# Swapping residues in a nanobody against a Vibrionaceae phage protein

The target was a phage protein from Vibrionaceae, possibly a single domain of it: MSEIIEQIEWLKRQFSSEAKKVRTNARERINYTYYKRVIENTKRKHPNDPLLDGLDVLLFEFYMLAEEYNG

Starting nanobody, numbered sequentially rather than by an antibody scheme: QVQLQESGGGLVQAGGSLRLSCAASGRTISNYMMGWFRQAPGKEREFVAAILASSGNAYDADSVKGRFAISRDNAKNTVYLQMNSLKPEDTAVYYCAANRDYRDSGSDRVEAYWGQGTQVTVSS

All structures and binding effects described here were predicted by computer, not measured.

## 1. Gly35Gln

Once Gly35Gln was in the sequence, predicted affinity was far lower than for the starting design, which remained the incumbent. Gly35, in the binder's CDR1, had only grazed the target's Phe60, and the mutant could not be placed reliably on the target. Glycine has no side chain, so glutamine may have filled space that the target's ring needed.

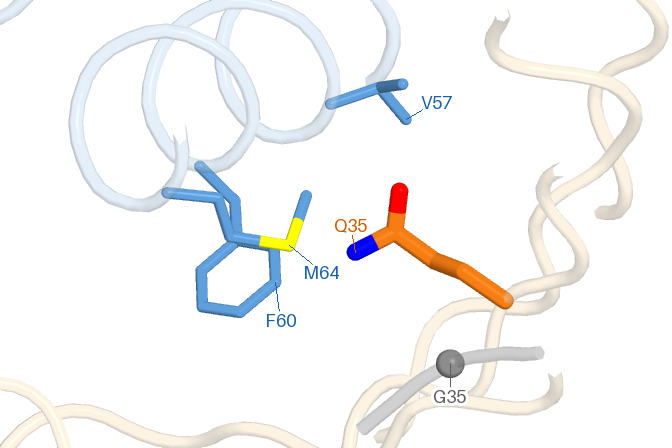
Gly35Gln beside target Val57, Phe60 and Met64, with the old side chain gray, the new one orange and target residues blue. These views use one predicted model apiece and draw its polar contacts as dashes; a bond that most other predictions lack is treated as absent in the text.

## 2. Tyr113Trp

The swap Tyr113Trp was neutral for predicted binding and was not kept. Both the old and new rings at this CDR3 position merely brushed the target's Met64, so the larger one apparently found little extra surface to cover. A salt bridge appeared between binder Arg45 and target Glu68 without evident benefit.

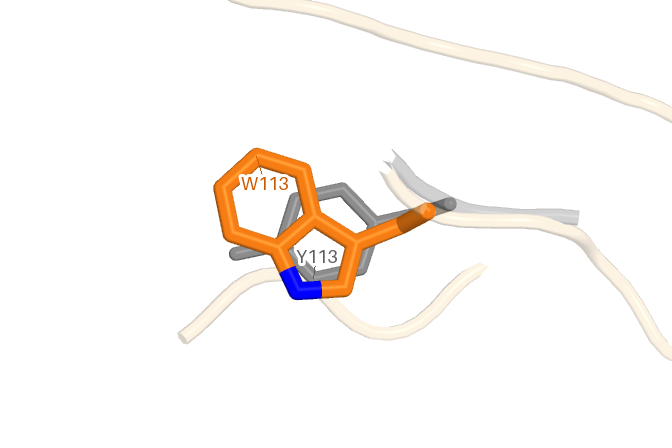
Tyr113Trp, with no target residue near enough to be drawn.

## 3. Ala97Trp

Here Ala97Trp lowered predicted binding sharply, and the incumbent stayed. Ala97, at the base of CDR3, had lain at the edge of contact with target Phe60 and Met64. With tryptophan there, no dependable complex emerged. A light contact need not mean spare room: this gap probably could not hold so large a ring.

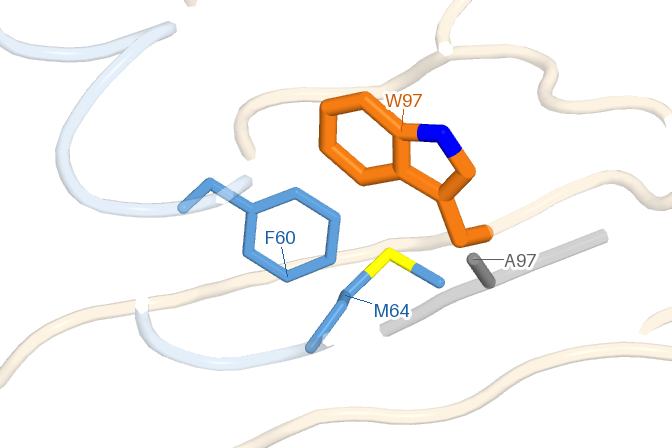
Ala97Trp beside target Phe60 and Met64.

## 4. Ala50Arg and Ser55Gly

With Ala50Arg and Ser55Gly in the sequence, predicted affinity was much lower, and both CDR2 swaps were dropped. Ala50 had rested against target Phe60, and Ser55 had hydrogen-bonded to target Asp53. The mutant's position on the target was uncertain. A long, charged arginine could have crowded Phe60, while glycine removed the bonding hydroxyl, but their effects could not be separated.

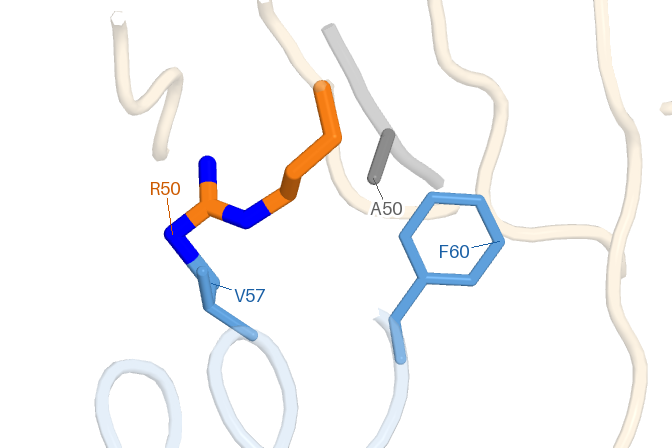
Ala50Arg beside target Val57 and Phe60.

## 5. Asn99Leu and Asp101Phe

The pair Asn99Leu and Asp101Phe was favorable for predicted binding, and this mutant became the incumbent. In CDR3, Asn99 had touched target Phe60, whereas leucine also reached Tyr63 and Met64. Asp101 had formed a salt bridge with target Lys36; phenylalanine instead lay against that lysine and the target's Tyr32 and Leu59.

Elsewhere, binder Ala97 settled against target Phe60 and binder Asp108 against target Thr33, although binder Arg103 came near the like-charged target Arg37. Burying more nonpolar surface plausibly outweighed the lost salt bridge, since exposed ion pairs compete with water and often contribute little. Neither swap was tested alone, so the credit belonged to the pair.

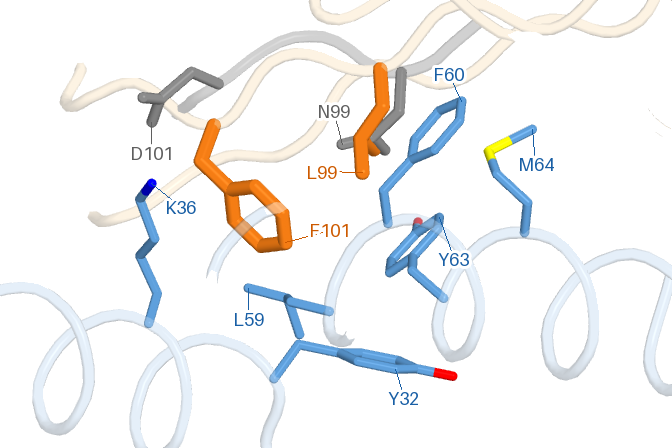
Asn99Leu and Asp101Phe among target Tyr32, Lys36, Leu59, Phe60, Tyr63 and Met64.

## 6. Met34Thr

Here Met34Thr kept predicted binding about steady and was not adopted. At this CDR1 position, methionine and threonine alike only skimmed target Phe60, suggesting a minor role in recognition. The hydrogen bond from binder Ser55 to target Asp53 disappeared without an obvious cost.

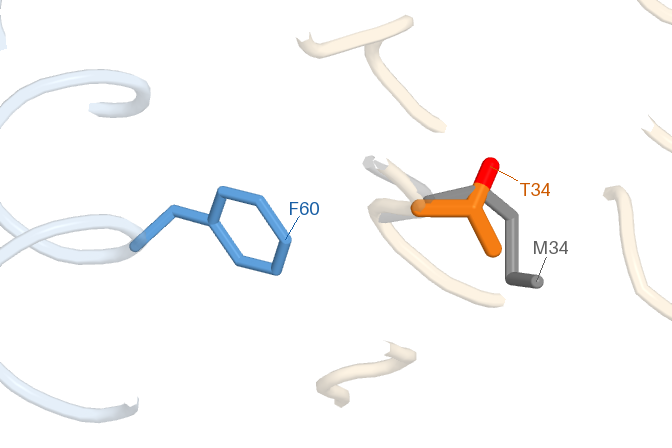
Met34Thr near target Phe60.

## 7. Met33Asp

Once Met33Asp was in the sequence, predicted affinity was higher, making this the new incumbent. The CDR1 methionine had leaned on target Asp56 and Phe60, and the shorter aspartate kept only Phe60. Binder Leu52 gained contact with target Val57 and binder Phe101 with target Tyr63, while binder Ala97 drew away from Phe60.

The aspartate's own contacts did not explain the gain, and an acid near target Asp56 would ordinarily be unwelcome. Shortening the side chain may have let the neighboring loops seat better.

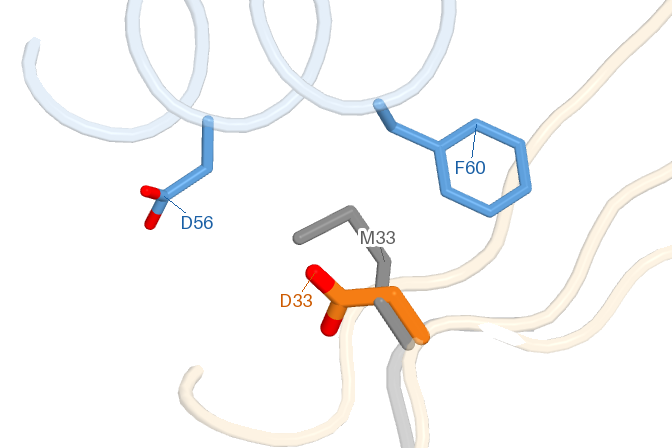
Met33Asp beside target Asp56 and Phe60.

## 8. Ser55Leu, Tyr59Ser and Asp108Glu

The combination of Ser55Leu, Tyr59Ser and Asp108Glu was unfavorable for predicted binding and was discarded. In CDR2, Ser55 and Tyr59 had both hydrogen-bonded to target Asp53. Leu55 could only rest against that acid, and Ser59 retained just the tyrosine's contact with target Val57. In CDR3, Glu108 reproduced the aspartate's contact with target Thr33 and its salt bridge to target Arg37.

Binder Asn57 and Leu52 also lost hold of Asp53, and binder Phe101 left target Leu59. Stripping a carboxylate of its polar partners was a likely cost, which new contacts from binder Leu99 and Val110 to target Tyr32 did not repay.

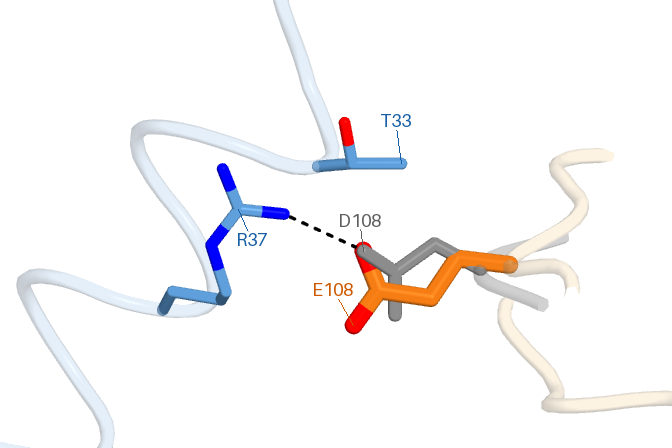
Asp108Glu beside target Thr33 and Arg37.

## 9. Ser55His and Asn57Ile

Here Ser55His and Asn57Ile together lowered predicted binding, leaving the incumbent in place. Both original CDR2 residues had hydrogen-bonded to target Asp53. Histidine hardly reached it, and isoleucine, whose side chain cannot hydrogen-bond, made no lasting target contact.

Binder Leu52 also left Asp53, and binder Phe101 lost target Leu59 and Tyr63, while binder Leu99 and Val110 again met target Tyr32. The resemblance to the previous mutant suggested that the polar group around Asp53 helped position the whole interface.

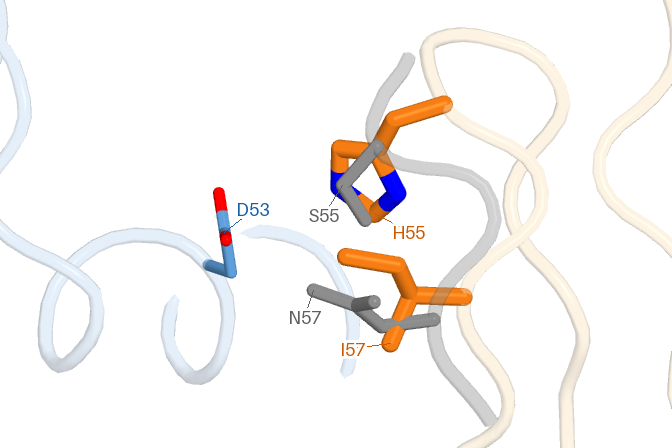
Ser55His and Asn57Ile near target Asp53.

## 10. Leu52Val

With Leu52Val in the sequence, predicted affinity was essentially unchanged, so leucine stayed. In CDR2 it had spanned target Asp53, Asp56 and Val57. The shorter valine kept the aspartates but not Val57, while binder Ala97 regained target Phe60. The site seemed to tolerate a slightly smaller aliphatic side chain.

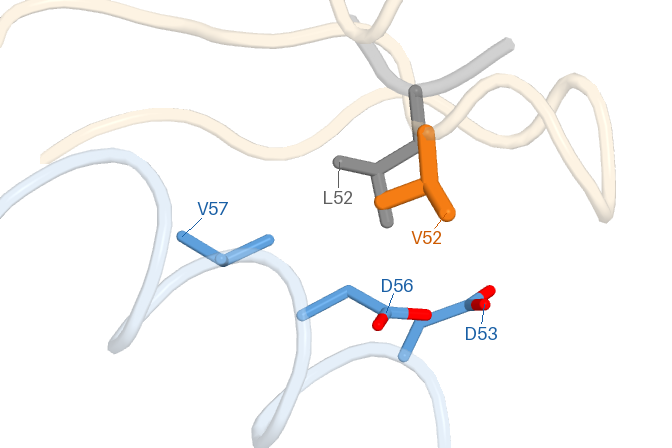
Leu52Val beside target Asp53, Asp56 and Val57.

## 11. Leu52Ile

The swap Leu52Ile was neutral for predicted binding, and the incumbent was retained. Isoleucine covered the same target residues as leucine: Asp53, Asp56 and Val57. The two side chains are equal in size, and moving the branch point apparently mattered little.

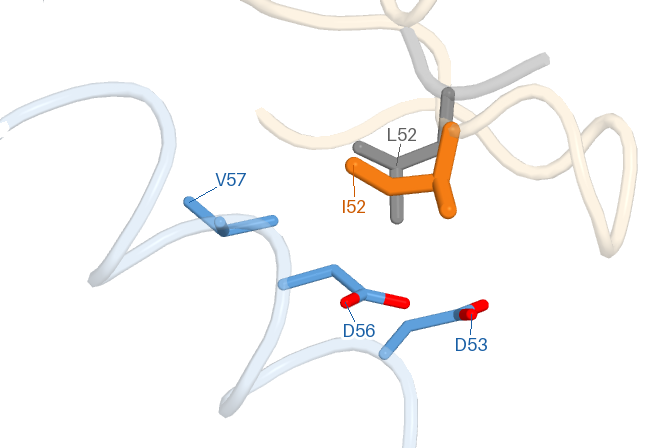
Leu52Ile beside target Asp53, Asp56 and Val57.

## 12. Gly35Ile

Here Gly35Ile lowered predicted binding steeply and was rejected. Isoleucine pressed directly against target Phe60, which glycine had scarcely reached, but the binder's Ala50 and framework residues Phe37 and Phe47 all lost that ring. Ala50 met target Val57 instead, and binder Leu99 and Val110 touched target Tyr32.

Since polar glutamine had also fared badly, bulk was the likely problem. Glycine seemed to leave a hollow in which Phe60 could reach the surrounding binder residues.

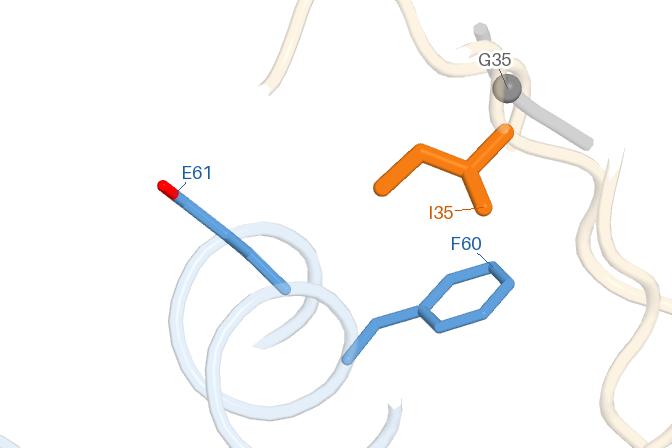
Gly35Ile beside target Phe60 and Glu61.

## 13. Asn57Arg and Tyr102Lys

Once Asn57Arg and Tyr102Lys were in the sequence, predicted affinity was lower, and neither was carried forward. Arg57 replaced the asparagine's hydrogen bond to target Asp53 with a salt bridge. Position 102, in CDR3, had no persistent target contact with either side chain.

Binder Arg103 gained a salt bridge to target Glu40, and binder Leu99 and Val110 reached target Tyr32, but binder Phe101 slipped off target Leu59 and Tyr63. The added charge pairs apparently did not make up for that lost packing, though which swap disturbed it was unclear.

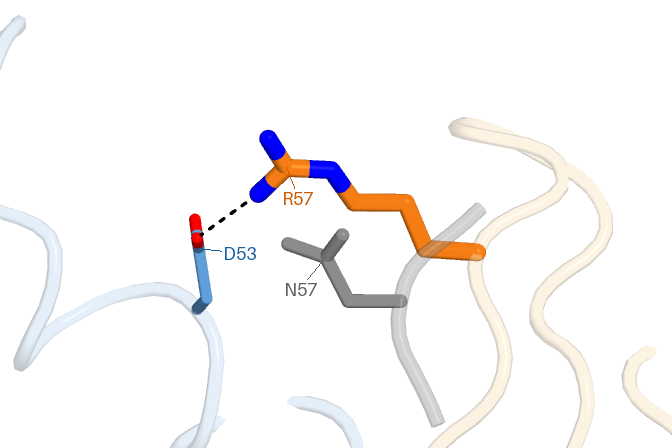
Asn57Arg beside target Asp53.

## 14. Asp33Asn and Leu52Phe

The pair Asp33Asn and Leu52Phe was strongly unfavorable for predicted binding and was set aside. Asn33 touched target Phe60 just as aspartate had. Phe52 kept the leucine's contacts with target Asp56 and Val57 but traded Asp53 for Phe60, and binder Ser55 lost its hydrogen bond to Asp53. Given that valine and isoleucine had been tolerated, the ring may have been too bulky, although removing the charge at binder position 33 could also have mattered.

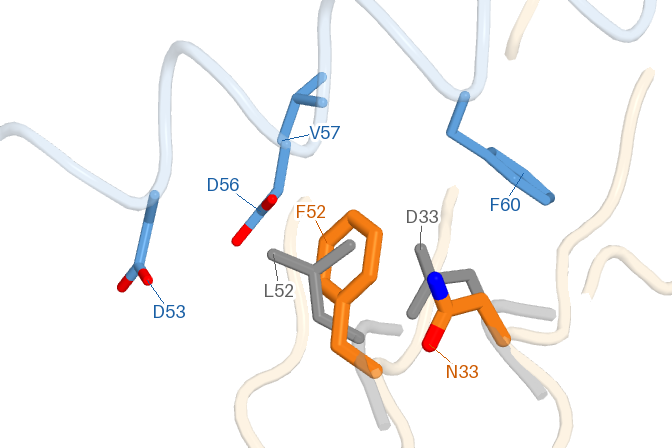
Leu52Phe and Asp33Asn among target Asp53, Asp56, Val57 and Phe60.

## 15. Gly35Ile, Leu52Val and Asn57Asp

Here Gly35Ile, Leu52Val and Asn57Asp lowered predicted binding severely, and the incumbent held. The model gave no trustworthy arrangement to compare with the old contacts: Gly35 near target Phe60, Leu52 across target Asp53, Asp56 and Val57, and Asn57 bonded to Asp53. On their own, Leu52Val had been neutral and Gly35Ile very damaging, so the latter could have sufficed. Placing an acid opposite Asp53 may have added repulsion.

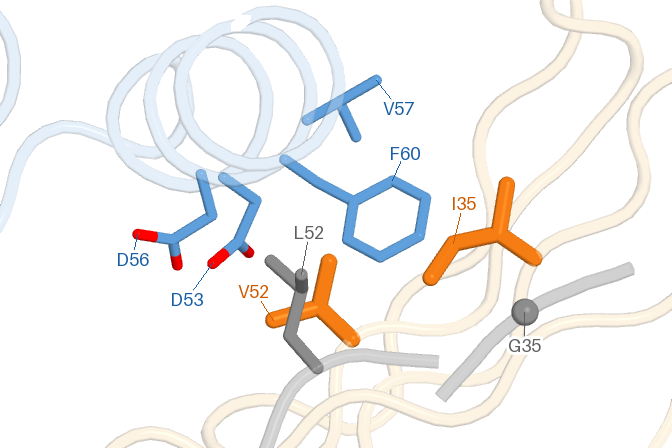
Leu52Val and Gly35Ile among target Asp53, Asp56, Val57 and Phe60.

## 16. Leu52Ile, Tyr59His and Tyr113Ala

With Leu52Ile, Tyr59His and Tyr113Ala in the sequence, predicted affinity was higher, and this mutant became the incumbent. Ile52 preserved the leucine's contacts. His59, like tyrosine, hydrogen-bonded to target Asp53 and lay against it and Val57. Ala113 remained marginal to target Met64.

The changes appeared elsewhere. Binder Ser54 hydrogen-bonded to target Lys43, framework Trp114 bonded to the backbone of target Glu68, binder Ala97 regained target Phe60, and binder Arg103 moved away from target Arg37. Binder Leu99 and Phe101 gave up target Met64 and Tyr63, respectively. A subtle reseating may explain the gain. Leu52Ile alone had been neutral, so the other swaps probably contributed, but neither was isolated.

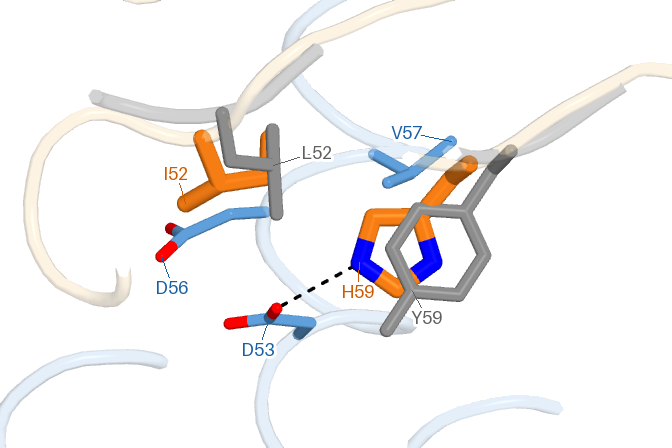
Leu52Ile and Tyr59His beside target Asp53, Asp56 and Val57.

## The final design and what the target wanted

Mutant 16 was the best overall, with a confidently modelled interface and far better predicted binding than the start. It carried Met33Asp, Leu52Ile, Tyr59His, Asn99Leu, Asp101Phe and Tyr113Ala.

Final sequence: QVQLQESGGGLVQAGGSLRLSCAASGRTISNYDMGWFRQAPGKEREFVAAIIASSGNAHDADSVKGRFAISRDNAKNTVYLQMNSLKPEDTAVYYCAALRFYRDSGSDRVEAAWGQGTQVTVSS

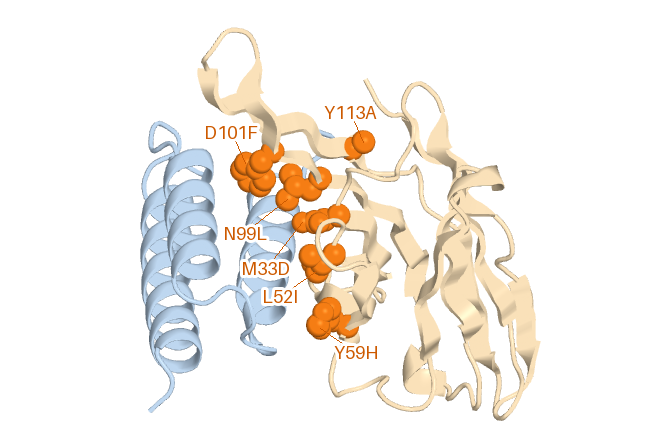
The final complex, with the target pale blue, the binder pale orange and side chains that differ from the start shown as orange spheres.

The predictions favored a nonpolar cradle for the helical face bearing target Val57, Phe60, Tyr63, Met64 and Leu65. Binder Phe37, Phe47, Leu99, Val110, Ala112 and Trp114 supplied much of it, with small residues at 35, 50 and 97 leaving room for Phe60. Binder Phe101, introduced together with Leu99, extended this surface to target Tyr32, Lys36 and Leu59, while binder Asp108 paired with target Arg37.

Around target Asp53, the predictions favored compact hydrogen-bonding side chains, namely binder Ser55, Asn57 and His59, beside a medium-sized aliphatic residue at 52. At binder position 33 they preferred aspartate to methionine, despite its closeness to target Asp56.

Above all, they argued against bulk at binder positions 35 and 97. Less directly, because these swaps came in combinations, they discouraged arginine at 50, an aromatic ring at 52, removing the hydrogen-bond partners of target Asp53, and gaining salt bridges at the expense of nonpolar packing.